Interviewer: The target is the bacterial crossover junction endodeoxyribonuclease RuvC.

Target sequence: MLIFGIDPGSRITGFGVIEYTGEGCKLRESGLIRLSPRLSFPKRLQKLYVDLAEKLKQSEPDQIAVEDIFCRENVKSALRIGQARGVVLLAASQTGVPVAEYSPREVKMAVVGSGRATKGQVQFMVKSILGLSEHPPTDAADALAVALCHAHKVGAARSRSK

Starting minibinder: MTEEDKLMVEILYILADNVPELKAQMKQDFKELVEAAKKAGSPGGLKNFLKKKDKFMETKFNVKVFSGQFDNVLRLFIDSVIETARREGQ

Folding the sequences together gives this model.
Amino acid sequence: MLIFGIDPGSRITGFGVIEYTGEGCKLRESGLIRLSPRLSFPKRLQKLYVDLAEKLKQSEPDQIAVEDIFCRENVKSALRIGQARGVVLLAASQTGVPVAEYSPREVKMAVVGSGRATKGQVQFMVKSILGLSEHPPTDAADALAVALCHAHKVGAARSRSK
Amino acid sequence: MTEEDKLMVEILYILADNVPELKAQMKQDFKELVEAAKKAGSPGGLKNFLKKKDKFMETKFNVKVFSGQFDNVLRLFIDSVIETARREGQ
């Protein structure tokens, strides 16, 4: 099962693709969609959509996981991230595959075992779970964490044998 | 201990917090293992660390811990301490 994880951002959006085998997870691909601050915000959203839609098409994931909006102290930042996330959800929904959303707390709980896990703890666990020799860039590691959270949820549901 | 070793210790405590039997052992045998890790580069320090490791692993086996991530991070921590101590002992 291929899971495509996405960490939306107004300047940098991370993505990560993992293969979930029921017993473990393997890295397939990860990367960043960087949006130039020289572009107007509408053009940044356009580029985000085009680049993400291309990555989704190339990857042919079975399921997509997107980090949900976390309530932030900076309203302007939260609005910009929400708009970028809307573009991400549009691109994801157009694939026709299931799209799941996870809060930052859910991701941290699934990957580290604490909803208050630090960024360094999340990055270490992403590296450890996937057996990587080097840390991915921060935003790619965050997107891989979202994908791993989804794999954990899928694994838990299958183990219960509904 | 390296900064990554300290991070692994933090993670091991977090993972163990969800396993009551292991949580109790972390307060005793694992604490001793961490103290031995701090001294592993000194003369006789690696031998003492390996002794504390064997004691902790025996206790963990008797508790029947099934956390695959705990075991994986524990292995990485132990390997890191051994490698660092051997490098410093040369």

Designer: Every structure and binding outcome here is computed, not measured.

Interviewer: The binder's I11, in helix 1, packs against the target's Q121, F124 and M125. True or false: with I to M at position 11, predicted binding falls below the starting design's.

Designer: True, and by a lot. The design has no reliable modelled pose. Methionine is also hydrophobic, but longer and more flexible, so this patch probably needs isoleucine's compact, branched shape.

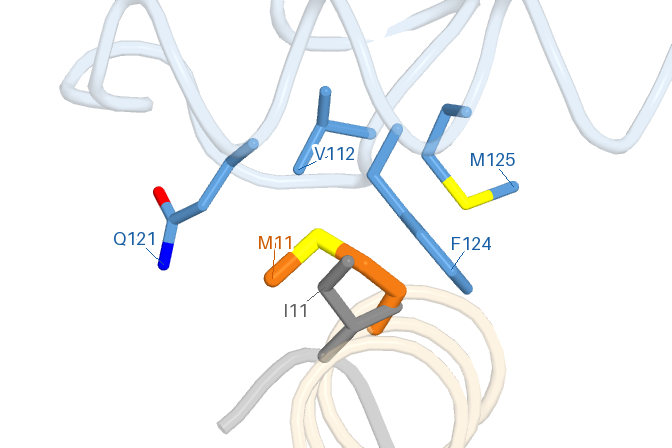
I to M at binder position 11 near the target's V112, Q121, F124 and M125, with the old side chain gray, the new one orange and target residues blue. These views use one predicted model apiece and draw its polar contacts as dashes; the text counts only contacts that most of the models share.

Interviewer: The binder's L15, in the same helix, only grazes the target's V112. Is L to V at position 15 a predicted downgrade from the running best?

Designer: Yes, a downgrade, with no dependable placement on the target. So light a contact hardly explains that. Valine is shorter and less suited to helices, so it may support the binder's fold less well.

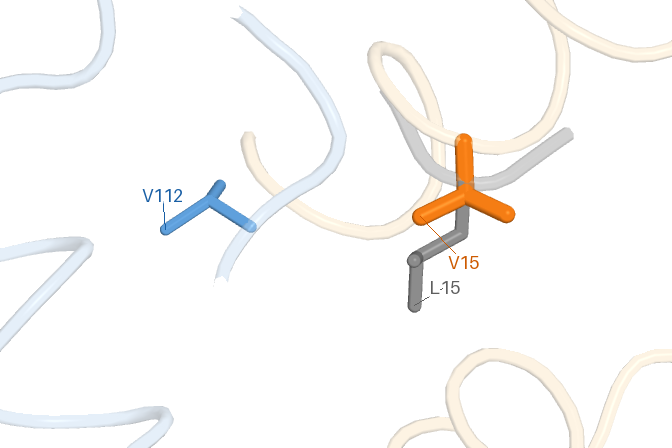
L to V at binder position 15, near the target's V112.

Interviewer: The binder's E10, also in helix 1, hydrogen-bonds to the target's Q121. What's the predicted outcome of E to L at position 10?

Designer: A large reduction, and the pose becomes uncertain. Leucine's side chain cannot hydrogen-bond, which likely leaves that glutamine without its partner.

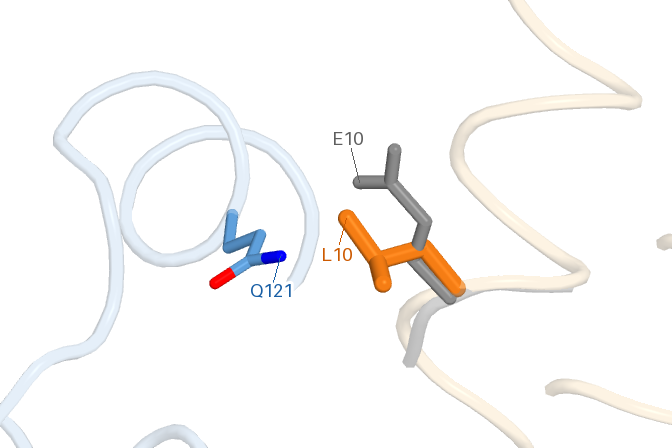
E to L at binder position 10, laid onto the earlier design's pose beside the target's Q121.

Interviewer: If we instead make E to D at position 10, shortening that partner of Q121, do we lose predicted affinity?

Designer: No, it is about the same, so we keep E10. Aspartate only brushes the target's Q121. The hydrogen bond itself therefore seems dispensable, and leucine's problem may be more the loss of an acidic group.

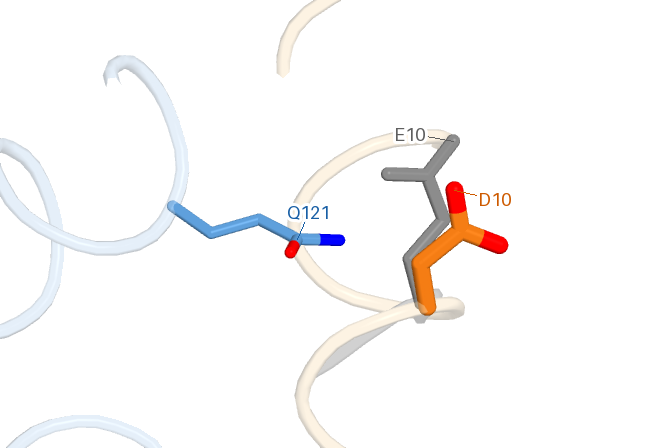
E to D at binder position 10, beside the target's Q121.

Interviewer: Up, down or flat: predicted binding after E to N at position 10, again replacing the glutamate that bonds to Q121?

Designer: Down, with no trustworthy pose. Asparagine is polar and about aspartate's size, but neutral. Taken together, the changes here suggest that negative charge is what matters.

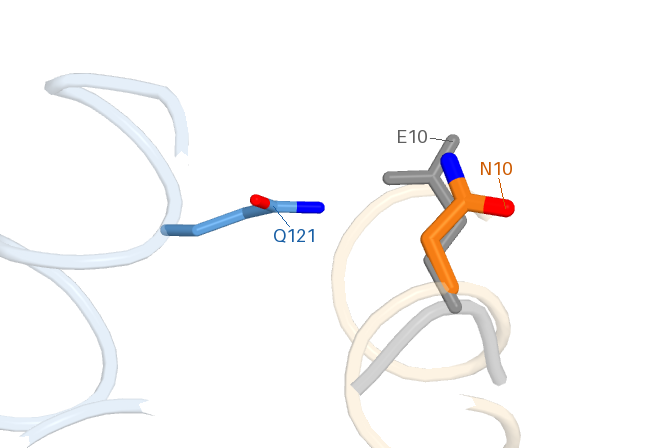
E to N at binder position 10, beside the target's Q121.

Interviewer: The binder's L50, in helix 2, has no steady contact with the target. Claim: L to K at position 50 gives a better predicted binder than the running best. Agree or disagree?

Designer: Agree, it is predicted to bind better, and becomes the running best. Lysine makes no steady target contact either, so the contacts don't explain the gain.

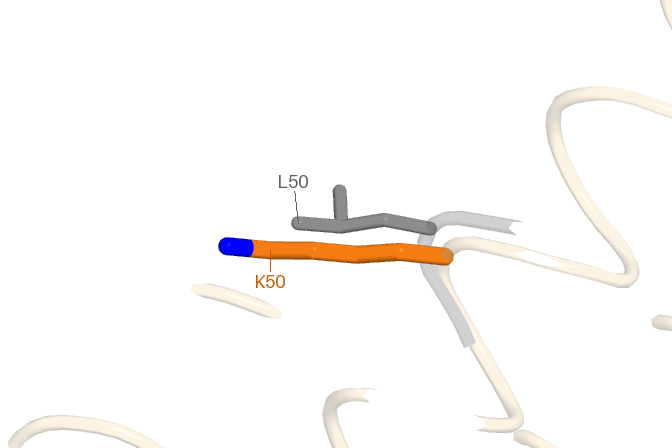
L to K at binder position 50, with no target residue close enough to draw.

Interviewer: The binder's P20, in helix 1, also lacks a steady target contact. True or false: with P to K at position 20, predicted binding falls below the running best's.

Designer: False; it is predicted to bind far better, and this design is the new running best. K20 stays off the target, but contacts shift elsewhere. The binder's K53 now hydrogen-bonds to the backbone of the target's R160, and the binder's D54 packs against that arginine. The binder's N18 trades a hydrogen bond to the target's G113 backbone for packing on it, while the binder's I14 leaves the target's G113 and S114. Proline interrupts helical hydrogen bonding, so removing it may let the helices settle better against the target.

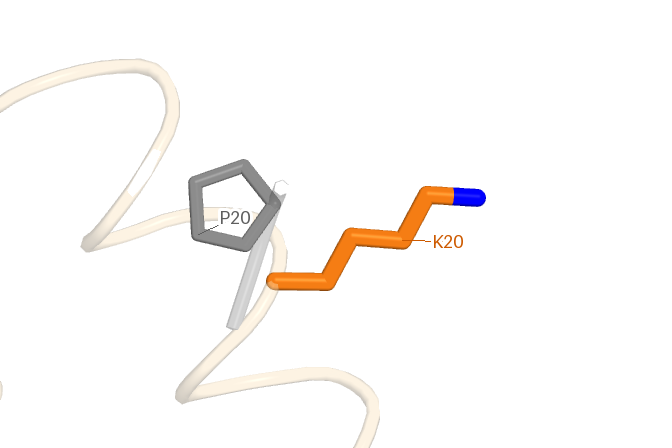
P to K at binder position 20, with no target residue close enough to draw.

Interviewer: The binder's N18, in helix 1, now rests on the target's loop residue G113. Should N to R at position 18 count as a predicted downgrade?

Designer: No, essentially a lateral move, so N18 stays. Arginine keeps that contact and reaches the target's M109, and the binder's I14 returns to G113. The extra reach apparently adds little.

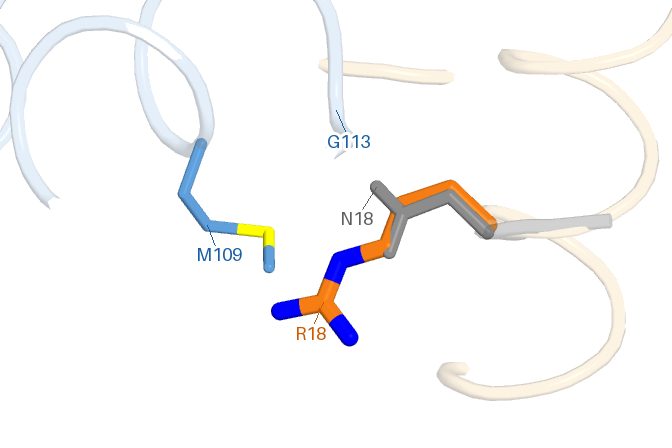
N to R at binder position 18, near the target's M109 and G113.

Interviewer: The binder's K53, in helix 2, has that bond to the target's R160 backbone. What's the predicted outcome of K to A at position 53?

Designer: No meaningful shift, and we keep K53. Alanine makes no steady target contact, and the binder's F61 comes off the target's H152. The lysine's bond probably contributes little, perhaps because water competes for it.

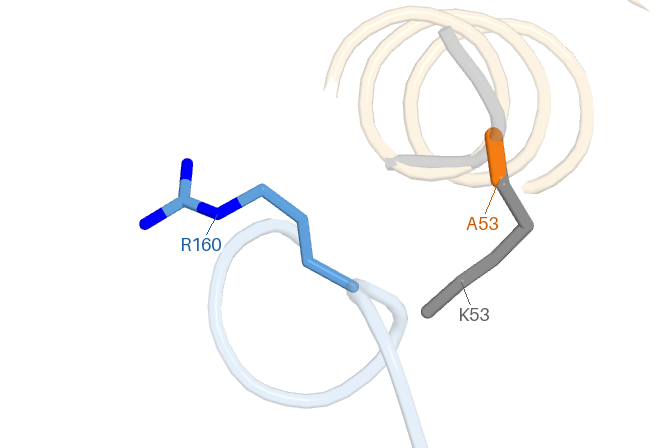
K to A at binder position 53, near the target's R160.

Interviewer: The binder's L7, in helix 1, lies against the target's G120, Q121 and F124. If we make L to I at position 7, do we lose predicted affinity?

Designer: No, it holds about level, and L7 stays. Isoleucine loses G120 but still covers Q121 and F124, which seems to be enough. Elsewhere, the binder's I14 gains the target's G113, and the binder's F61 loses the target's H152.

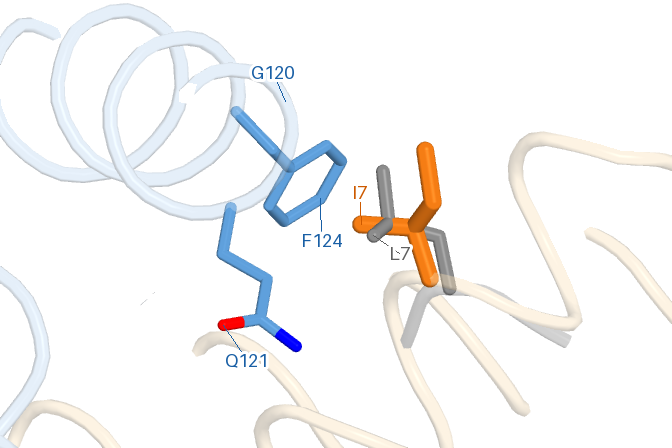
L to I at binder position 7, by the target's G120, Q121 and F124.

Interviewer: The binder's F66, in helix 2, packs against the target's A110, G113 and H152. Up, down or flat: predicted binding after F to M at position 66?

Designer: Flat, so F66 remains. Methionine lightly touches those residues, plus the target's M109 and V112. The binder's I14 regains the target's G113 and S114, while the binder's L7 loses the target's G120. A long hydrophobic chain seems able to stand in for the ring.

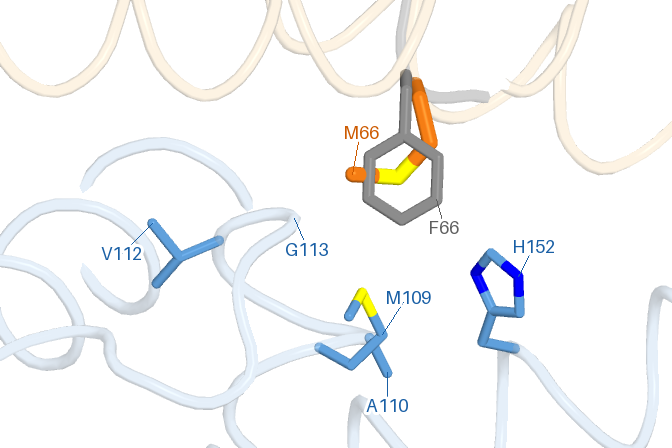
F to M at binder position 66, near the target's M109, A110, V112, G113 and H152.

Interviewer: The binder's A85, in helix 2, makes no lasting target contact. Claim: A to V at position 85 improves predicted binding. Agree or disagree?

Designer: Disagree; it's about equal, and A85 stays. Valine doesn't engage the target either, so its added bulk probably goes unnoticed at the interface.

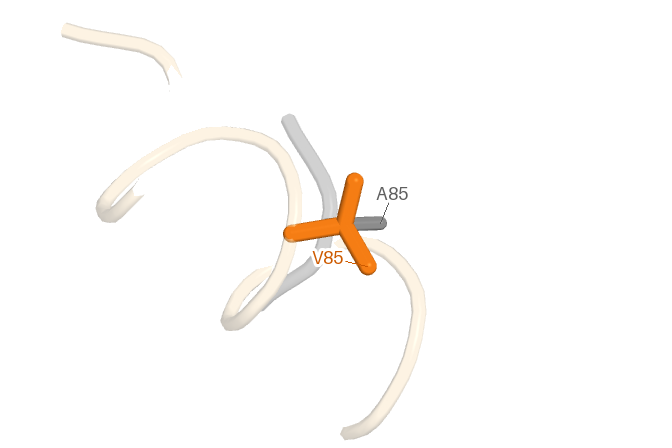
A to V at binder position 85, with no target residue close enough to draw.

Interviewer: The binder's I14, in helix 1, sits against the target's V112. True or false: with I to W at position 14, predicted binding falls below the running best's.

Designer: True, far below. Tryptophan packs on the target's S114, R116, A117 and Q121 instead, and the binder's L7 loses the target's G120. The ring is probably too bulky for the spot beside V112 and disturbs how the helix sits.

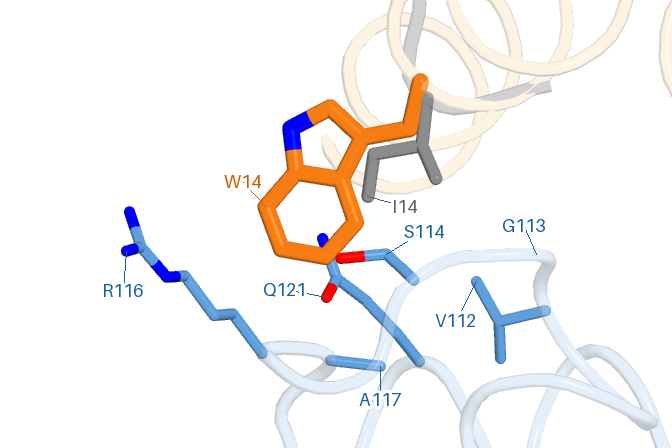
I to W at binder position 14, near the target's V112, S114, R116, A117 and Q121.

Interviewer: The binder's K50 still has no steady target contact. Is reversing the earlier change, with K to L at position 50, a predicted downgrade?

Designer: No, a sideways step, and we keep K50. Leucine stays off the target, and the binder's F61 loses the target's H152. Lysine's earlier benefit may depend on the surrounding sequence, fading once P20 is replaced.

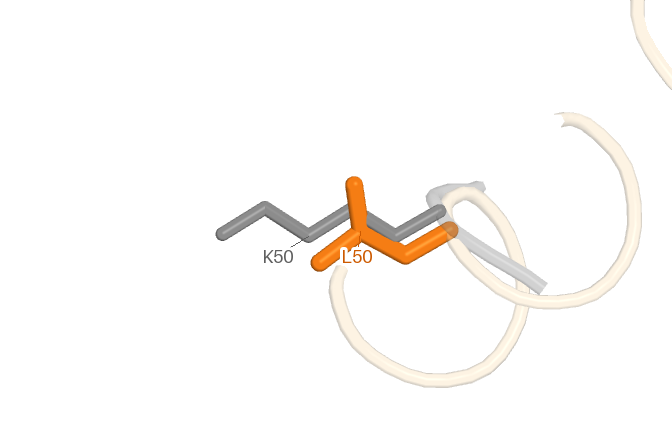
K to L at binder position 50, with no target residue close enough to draw.

Interviewer: Back to the binder's F66, against the target's A110, G113 and H152. What's the predicted outcome of F to V at position 66?

Designer: A reduction, so F66 stays. Valine makes no steady target contact. The binder's F61 also loses the target's H152, though the binder's I14 gains the target's G113. Valine is likely too short to span a gap that phenylalanine and methionine can.

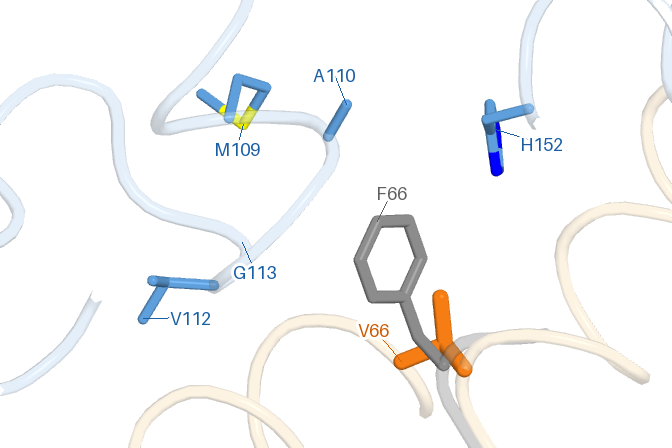
F to V at binder position 66, near the target's M109, A110, V112, G113 and H152.

Interviewer: Which design is best overall?

Designer: The one carrying L to K at position 50 and P to K at position 20. It has a confident modelled interface and is predicted to bind far better than the start.

Final sequence: MTEEDKLMVEILYILADNVKELKAQMKQDFKELVEAAKKAGSPGGLKNFKKKKDKFMETKFNVKVFSGQFDNVLRLFIDSVIETARREGQ

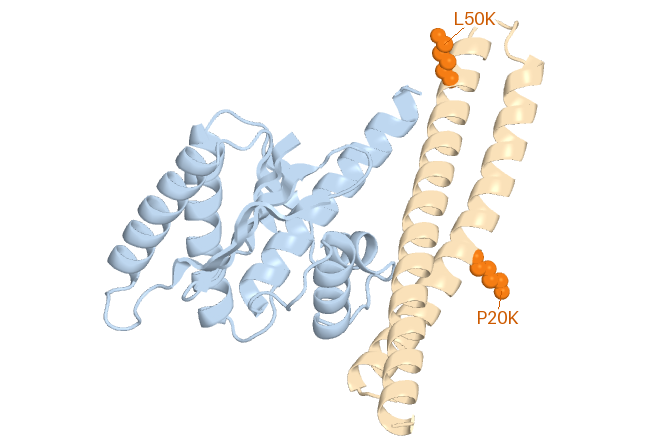
The final complex, with the target pale blue, the binder pale orange and side chains that differ from the start as orange spheres.

Interviewer: What does this target want from a binder?

Designer: The predictions favor hydrophobic cover for the target's Q121, F124 and M125, with isoleucine at binder position 11 and leucine or isoleucine at 7. They also favor an acid at 10, isoleucine at 14 against the target's V112, leucine at 15, and a long hydrophobic side chain at 66 near the target's A110, G113 and H152.

Other modelled contacts go untested by any change. The binder's M8 and V73 pack on the target's F124, its Q69 on M125 and I129, and its F61 on the helix around H152. Its N62 and N72 hydrogen-bond to the target's H152 and S128, respectively, and its E58 forms a salt bridge with the target's R160.

In the binder, the predictions argue against methionine at 11, neutral residues at 10, tryptophan at 14 and valine at 15 or 66. They also favor lysine over proline at 20, a large predicted gain from a position with no steady target contact.